Talking through a nanobody against flavodoxin, one change at a time

Two tryptophans and a tyrosine stood in a row on one exposed loop of this target, and that run of aromatic rings was the most distinctive thing about the site. The target was flavodoxin from a member of the Bacillota, a small protein of the family that carries electrons by means of a bound flavin. The binder was a nanobody, a single antibody domain that reaches its target mostly through three loops, CDR1, CDR2 and CDR3.

The target's sequence was this: MKLICYYSYTGNTRALAYKIKEKYGYDICEIKPATPYSDDYDKVVNDAQEEVNMNYQPEIQDLGVNIYDYDTIILMTPVWWYTVASPVNTFLHKYDLKGKTIIPVATNGGWLGHTFEDIERISGANVKEVLSLKYNQDVLTEEDKFNDFLERIDD

The nanobody we started from was this: EVQLVESGGGLVQPGGSLRLSCTASGMTFDFELAGWYRQAPGNQRELAATIDYRGSTNYADSVKGRFTISRDKNTVYLQMNSLKPEDTAVYYCHLRVEPLGSSTRDYWGQGTQVTVSS

Predicted complex (target, then binder):
């Protein structure tokens, strides 16, 4: 049983999450920081750098689902400074994900850094079917790659 | 703010060697692509060498076999051997980073002068 679990700052990752939900009807939850990030993109660039460097775990809101009801998590995150976004870092530390399958999807501008390695290391889960999706601002440049993933994720 | 600091430039005779270094302040030294560009008086800035986060390198034809780009944890280097007067230029360090997963940013150093005098 699959759960879509995503964080999005600019909306790119959210849009992809809802395309998967629209096609397959999986349950979906948003990872929401308790304190929203600023609308000032340049401020968040700097704040996120500091957070990633400190391995910071911002408080997140209740997911609204019981994560333990699902054996597979489609975990979707933008890449922040070459790893998961800080709210996703909190998610990975907060829940016991050992024994689950994680299908990570990372939205990025051209480089993933250690994002998938960090997801595997922190979660202890079985990481499978990793997907990197390159954006130029709000434009997905790898639509074929996403469409191929979308066709195969449910078998 | 990220600032790049180059060092290692100077005056050298033809056939000599120099090693340029580039360090970043204000960030972890993680990058999509790092590079060295050069600009001679009256010319456009041109690529000399790049290295990506995997260690894959690329060189301008004019420097292949003479220049080597490399990195360690906190520094990007350009080893320049068999220098020629044509290599005289200001050399700029460049980093391309991806802060938030949707666009890249480019950071440039202030430049370091390399002069090869015959």
């Amino acid at each position: 049983m699959k759960l879509i679990c995503y964080y999005s700052y600019t909306g790119n990752t959210r849009a992809l999450a809802y395309k998967i939900k629209e096609k397959y009807g999986y349950d979906i939850c948003e990872i929401k920081p308790a304190t929203p990030y600023s609308d000032d993109y340049d401020k968040v660039v700097n704040d996120a750098q500091e957070e990633v460097n400190m391995n910071y775990q911002p408080e997140i809101q209740d997911l609204g689902v019981n994560i333990y009801d699902y054996d597979t998590i489609i975990l979707m995150t933008p890449v922040w400074w070459y790893t998961v976004a800080s709210p996703v870092n909190t998610f990975l530390h907060k829940y016991d994900l050992k024994g689950k399958t994680i299908i990570p999807v990372a939205t990025n501008g051209g480089w993933l850094g250690h994002t998938f390695e960090d997801i595997e290391r922190i979660s202890g889960a079985n990481v499978k079917e990793v997907l990197s999706l390159k954006y130029n601002q709000d434009v997905l440049t790898e639509e074929d790659k996403f469409n191929d993933f979308l066709e195969r994720i449910d078998d | 703010e990220v600032q790049l600091v180059e060092s290692g430039g100077g005056l050298v005779q033809p056939g000599g060697s120099l090693r340029l270094s580039c360090t970043a302040s204000g960030m972890t030294f993680d990058f999509e692509l790092a590079g060295w560009y050069r600009q001679a008086p009256g010319n456009q800035r041109e690529l000399a060498a790049t290295i990506d986060y995997r260690g894959s390198t690329n060189y301008a034809d004019s420097v292949k076999g003479r220049f080597t780009i490399s990195r360690d944890k906190n520094t990007v280097y350009l080893q320049m051997n068999s220098l020629k007067p044509e290599d005289t230029a200001v050399y700029y360090c460049h980093l391309r980073v991806e802060p938030l997963g949707s666009s890249t940013r480019d950071y440039w150093g202030q430049g370091t002068q390399v002069t090869v005098s015959s």

Numbering ran sequentially along each chain. The aromatic run was W80, W81 and Y82 of the target. Around it lay a helix carrying Y41, D42, V44 and V45, a glycine-rich stretch from G109 to W111, and the strand and loop around Y135 to Q137. The binder's CDR3 covered most of this, with L100 in the middle, while D30 and E32 of CDR1 and Y53 of CDR2 sat by W111. Structures and binding effects alike were computed, not measured; they were plausible, but they remained predictions. Each variant was compared with the reference, meaning the best design so far.

The first variant was R105->V, near the end of CDR3. This change within the binding region was predicted to have a neutral influence on binding, so the reference stayed as it was. In the reference, R105 of the binder formed a salt bridge with D42 of the target. V105 gave that up and rested against V45 instead. My inference is that the apolar contact roughly paid for the lost charge pair.

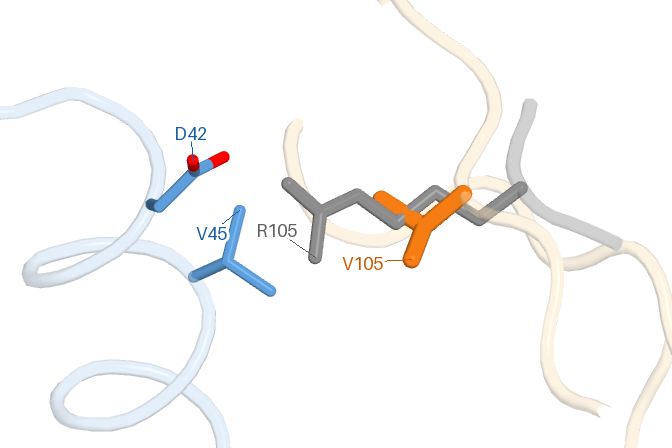
Close-up of R105->V with target residues D42 and V45; the old side chain is gray, the new one orange and the target's residues blue. The close-ups each come from a single predicted structure, whose polar contacts are dashed; a bond that most other predictions lack is treated as absent in the text.

Next came P99->F, in the middle of CDR3. Against the target, the F99 form was predicted to perform worse than the reference, and it was set aside. P99 had lain against V45 and W81 and shared a backbone-to-backbone hydrogen bond with W81. For F99 the model gave no placement that could be trusted, so there were no new contacts to compare. One possible reason is that the larger ring was too bulky for a spot that proline filled compactly.

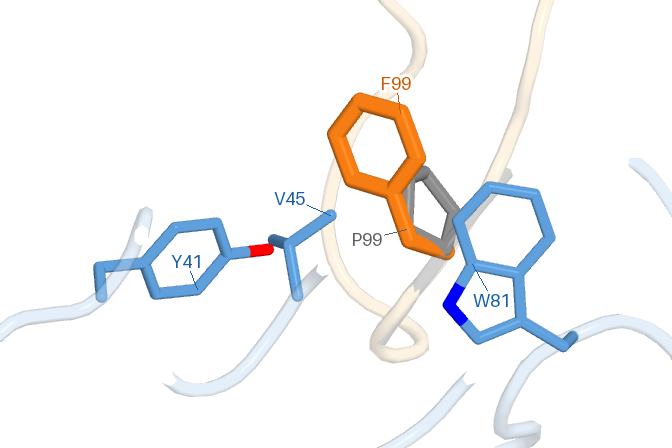
Close-up of P99->F with target residues Y41, V45 and W81.

Then S102->Q, also in CDR3. What this change did to binding, by prediction, was strengthen it by a large margin, and Q102 was carried into the new reference. S102 had made a hydrogen bond to Y41, touched Q137 and shared a backbone-to-backbone hydrogen bond with it. Q102 kept that backbone bond, hydrogen-bonded to T10, and lay against T10, Y41 and Q137. Elsewhere, V2 of the binder now met W81, and E32 gained hydrogen bonds to Y82 and to the backbone of W111, while T28 lost its bond to N53 and E98 lost some of its hold on N108 and G109. The longer polar side chain probably helped by reaching more of the target, though the shifts elsewhere may have shared in the effect.

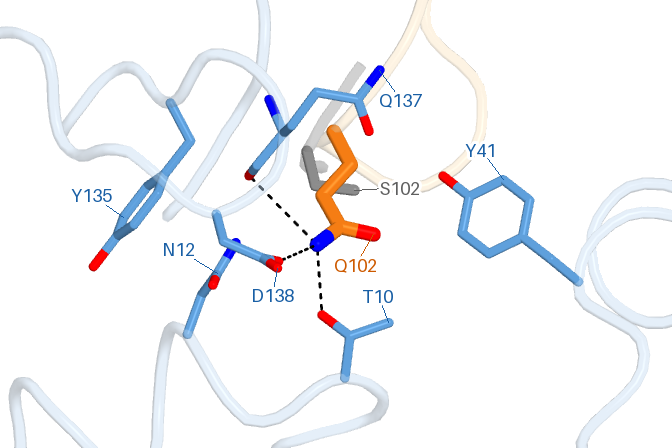
Close-up of S102->Q with target residues T10, N12, Y41, Y135, Q137 and D138.

The following variant was L100->W, at the centre of CDR3. This change was predicted to disfavor binding strongly, and the reference kept its leucine. L100 had sat among Y9, Y41, V44, V45 and W80 of the target, a largely apolar and aromatic setting. W100 had no reliably modelled position, so its contacts could not be read. Size is the likeliest culprit, since tryptophan is apolar enough but much larger than leucine.

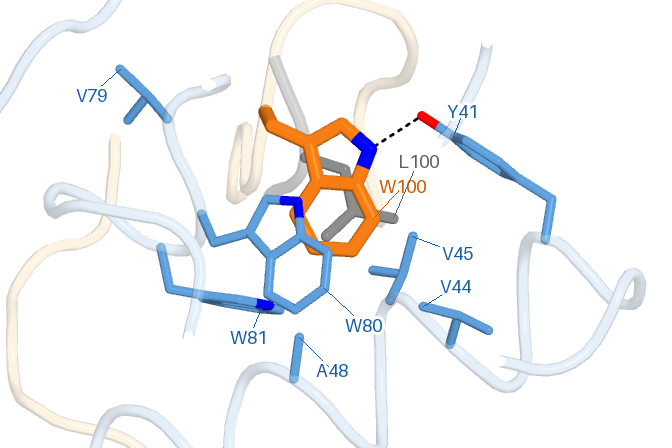
Close-up of L100->W with target residues Y41, V44, V45, A48, V79, W80 and W81.

At the same position came L100->F. Against the target, the F100 form was predicted to perform worse than the reference, so L100 stayed again. This time the contacts could be read, and F100 kept every neighbour of L100 and added A48 and W81. R105 also picked up a hydrogen bond to N46. On the other side of the ledger, V2 let go of W81, and Q102 lost its backbone-to-backbone bond with Q137. More contact at one residue did not mean a better prediction. As with tryptophan, I would infer that the site suited a side chain of leucine's size better than a larger ring.

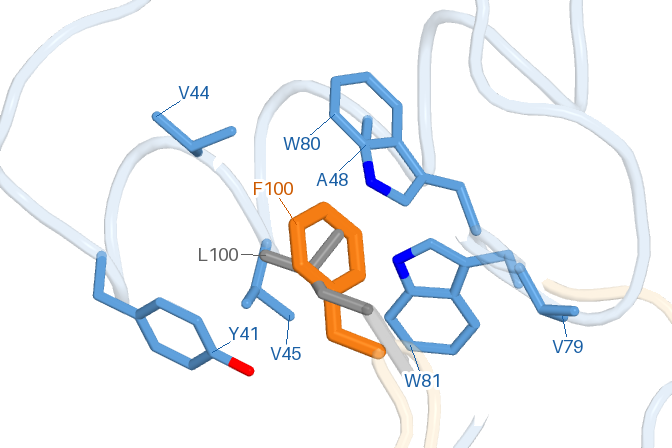
Close-up of L100->F with target residues Y41, V44, V45, A48, V79, W80 and W81.

We moved to CDR1 for D30->R. What this change did to binding, by prediction, was weaken it severely, and it was not kept. D30 had rested against Y82 and W111. R30 still touched Y82 and gained a hydrogen bond to the backbone of W81, but it no longer met W111. Nearby, E32 lost its hydrogen bond to Y82 and its contact with G110, and V2 came away from W81, even as E98 and G101 gained hydrogen bonds to the glycine stretch and N108. Perhaps the reversed charge upset E32, its acidic neighbour in the binder, though the contacts alone did not settle it.

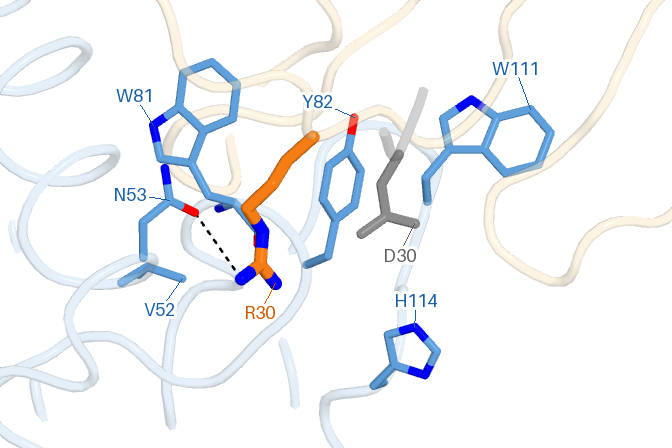
Close-up of D30->R with target residues V52, N53, W81, Y82, W111 and H114.

Y107->Q, at the far end of CDR3, was next. This change was predicted to disfavor binding, and Y107 was retained. Y107 had been a marginal residue, only grazing V45 and W81 of the target, and Q107 had no lasting contact at all. E98 gained a hydrogen bond to the backbone of G109, while E32 lost its bond to Y82. A polar amide may simply have suited this edge, beside valine and tryptophan, less well than an aromatic ring did.

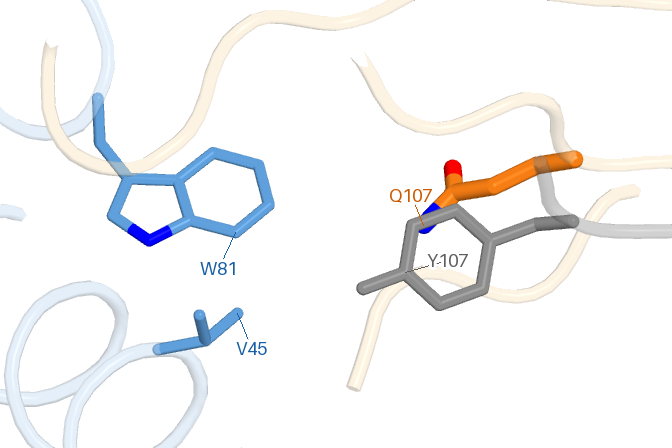
Close-up of Y107->Q with target residues V45 and W81.

V97->N sat at the start of the CDR3 stretch that met the target. Against the target, the N97 form was predicted to perform far worse than the reference, which kept its valine. V97 had lain against W81. The model could not settle on a dependable pose for N97, so what replaced that contact is unknown. The plain inference is polarity: asparagine is about valine's size, but it is a poor partner for the face of a tryptophan.

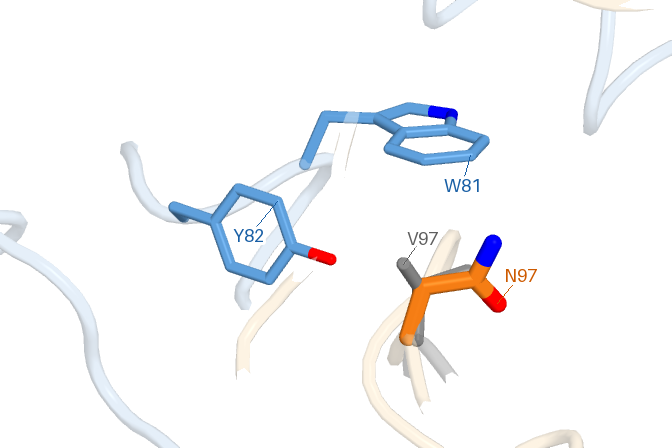
Close-up of V97->N with target residues W81 and Y82.

Back in CDR1 came E32->D. What this change did to binding, by prediction, was strengthen it, and D32 joined the reference. E32 had hydrogen-bonded to Y82 and to the backbone of W111, and had touched G110 and W111. D32 kept both hydrogen bonds and the contact with G110, and its own backbone added a hydrogen bond to Y82. The charge was unchanged, so the shorter side chain was probably what let the backbone take part.

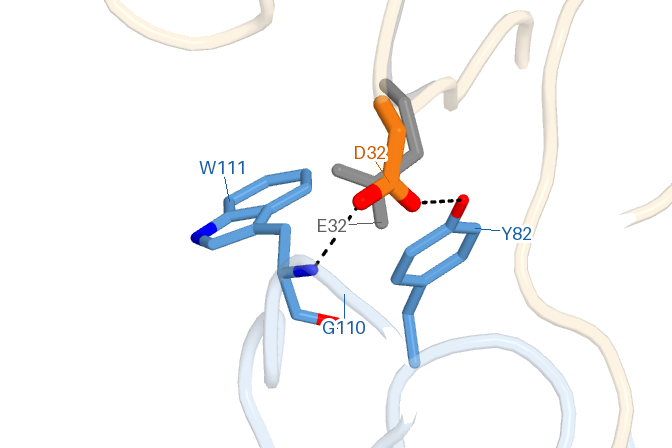
Close-up of E32->D with target residues Y82, G110 and W111.

In CDR3 again, the variant was E98->S. This change was predicted to favor binding, and S98 was carried forward alongside D32 and Q102. E98 had bonded to Y82 through its backbone, while its side chain hydrogen-bonded to the backbone of G109 and lay against G109 and G110. S98 kept the backbone bond to Y82, stayed against G109 and hydrogen-bonded to the backbone of G110. A small neutral hydroxyl could thus do a similar job, perhaps without the cost of burying a charge.

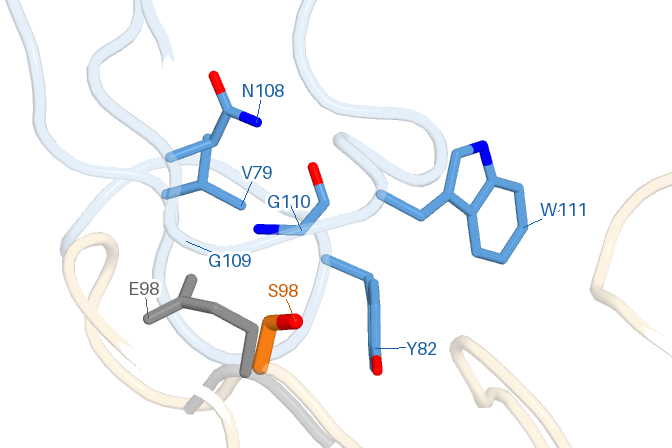
Close-up of E98->S with target residues V79, Y82, N108, G109, G110 and W111.

R105->I returned to the arginine near the end of CDR3. Against the target, the I105 form was predicted to perform on a par with the reference, so R105 remained. By now R105 both paired with D42 and lay against V45. I105 kept only the contact with V45, and G101 lost a backbone-to-backbone hydrogen bond with G109. As with valine here, a greasy contact seemed able to stand in for the salt bridge.

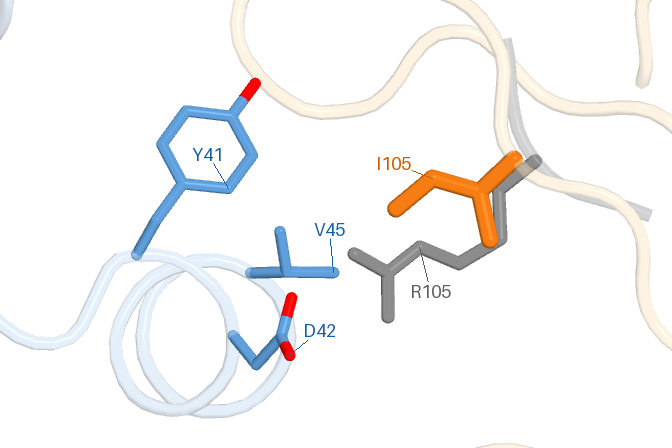
Close-up of R105->I with target residues Y41, D42 and V45.

Then Y107->L, at the edge position seen earlier. What this change did to binding, by prediction, was leave it much as it was, and the reference was not altered. Y107 had made only slight contact with W81, and L107 held no steady contact. S98 shifted too, meeting Y82 instead of G109. Leucine, unlike glutamine, is apolar, which may be why it was tolerated, although the two were tried in different references.

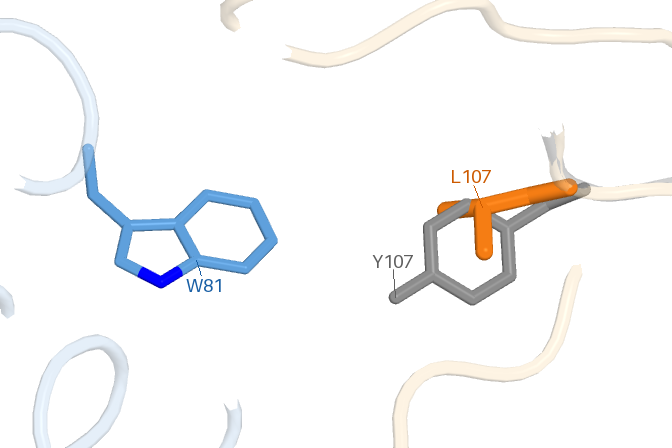
Close-up of Y107->L with target residue W81.

The next variant was Q102->H. This change was predicted to have a neutral influence on binding, and Q102 stayed. Q102 had bonded to T10, lain against T10, Y41 and Q137, and shared the backbone bond with Q137. H102 kept all of that except the hydrogen bond to T10, and made one to D138 instead. G101 lost its backbone bonds with N108 and G109. One polar side chain had largely traded places with another.

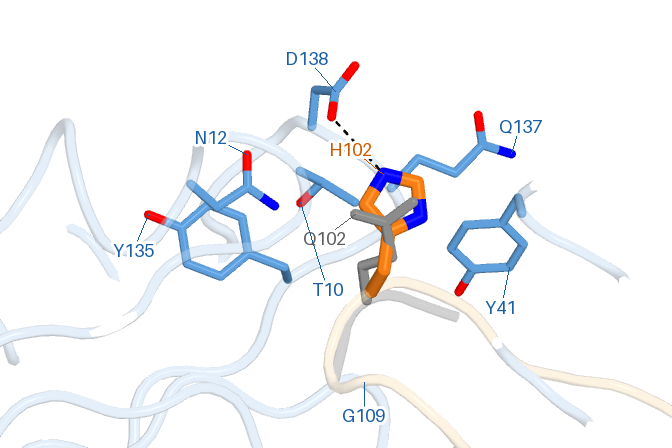
Close-up of Q102->H with target residues T10, N12, Y41, G109, Y135, Q137 and D138.

Q102->S put back the serine of the starting design. Against the target, the S102 form was predicted to perform on a par with the reference, and Q102 was left in place. S102 recovered its hydrogen bond to Y41 and kept the backbone bond with Q137, but lost the reach to T10. The contacts did not explain why glutamine had mattered so much before and so little now. Its advantage may have depended on the rest of the binder, which by this point carried D32 and S98.

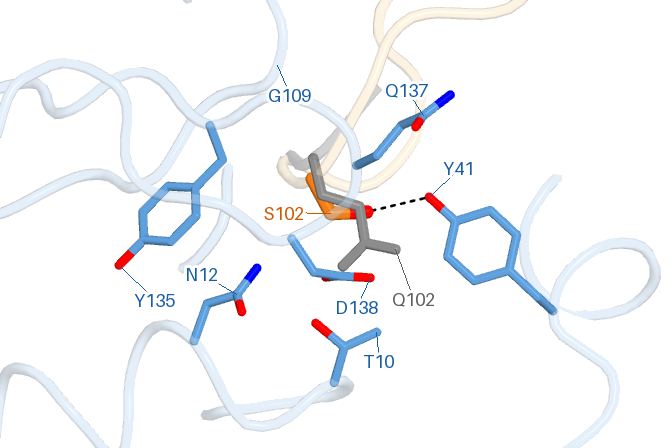
Close-up of Q102->S with target residues T10, N12, Y41, G109, Y135, Q137 and D138.

P99->F was tried once more, now on the updated reference. What it did to binding, by prediction, was weaken it greatly, and P99 was kept. P99 still lay against V45 and W81 and held its backbone bond with W81. Once again F99 could not be placed with confidence. Bulk remained the simplest inference.

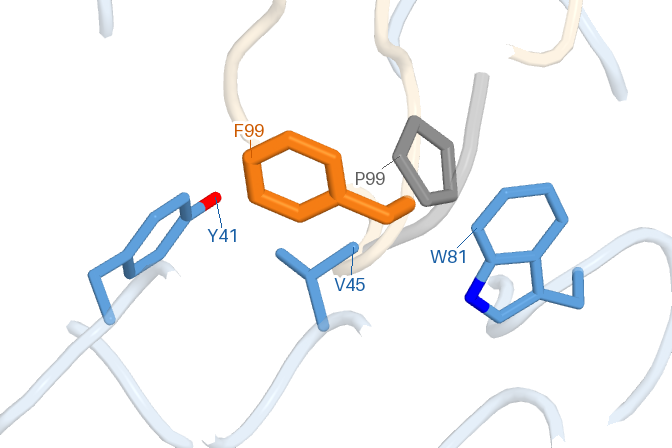
Close-up of P99->F on the updated reference, with target residues Y41, V45 and W81.

L100->W was also repeated on this reference. The change was predicted to disfavor binding by a wide margin, and L100 stayed. Its neighbours were the same as before, Y9, Y41, V44, V45 and W80, and W100 again had no trustworthy position among them. The new D32 and S98 had not made room for the larger ring, as far as the model could tell.

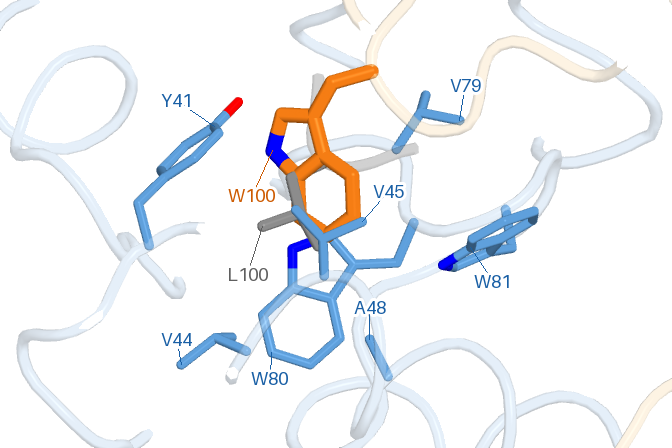
Close-up of L100->W on the updated reference, with target residues Y41, V44, V45, A48, V79, W80 and W81.

P99->V tried a smaller apolar side chain at the proline's position. Against the target, the V99 form was predicted to perform about as well as the reference, so P99 was not replaced. V99 kept everything P99 had: V45, W81 and the backbone bond with W81. Around it, V97 and S98 met Y82 and S98 bonded to the backbone of W111, while D30 lost W111, S98 lost G109 and G101 lost its bond with G109. Compact and apolar seemed to be what counted here, more than proline itself.

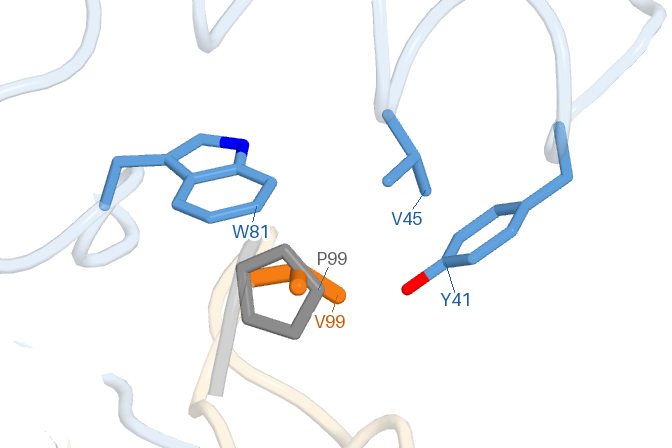
Close-up of P99->V with target residues Y41, V45 and W81.

That was the last variant, and the reference carrying D32, S98 and Q102 finished as the best design, predicted to bind far better than the start. Its sequence was this: EVQLVESGGGLVQPGGSLRLSCTASGMTFDFDLAGWYRQAPGNQRELAATIDYRGSTNYADSVKGRFTISRDKNTVYLQMNSLKPEDTAVYYCHLRVSPLGQSTRDYWGQGTQVTVSS

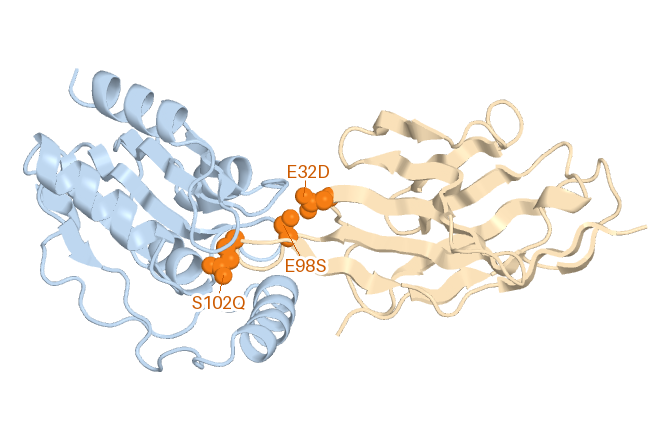
The whole final complex, with the target pale blue, the binder pale orange and the side chains that differ from the start as orange spheres.

So what did this target want from a binder? The predictions favored a compact, apolar CDR3 core. Position 100 called for leucine among Y9, Y41, V44, V45 and W80, and both larger rings tried there did worse. Position 99 accepted proline or valine against V45 and W81, but not phenylalanine. Position 97 favored valine over polar asparagine beside W81.

Around that core, the predictions favored small, well-placed polar groups. A short acid at position 32 suited Y82 and the backbone of G110 and W111, and serine at position 98 suited the glycine stretch better than glutamate did. At position 30, aspartate was much preferred to arginine. Position 102 wanted a polar side chain near T10, Y41 and Q137, but glutamine's advantage over serine appeared only in the earlier reference, so I would hold that lesson loosely.

The rim was more forgiving. Position 105 took arginine, valine or isoleucine about equally, and position 107 took tyrosine or leucine but did worse with glutamine. The things to avoid, then, were oversized rings at 99 and 100, a polar side chain at 97, and a positive charge at 30.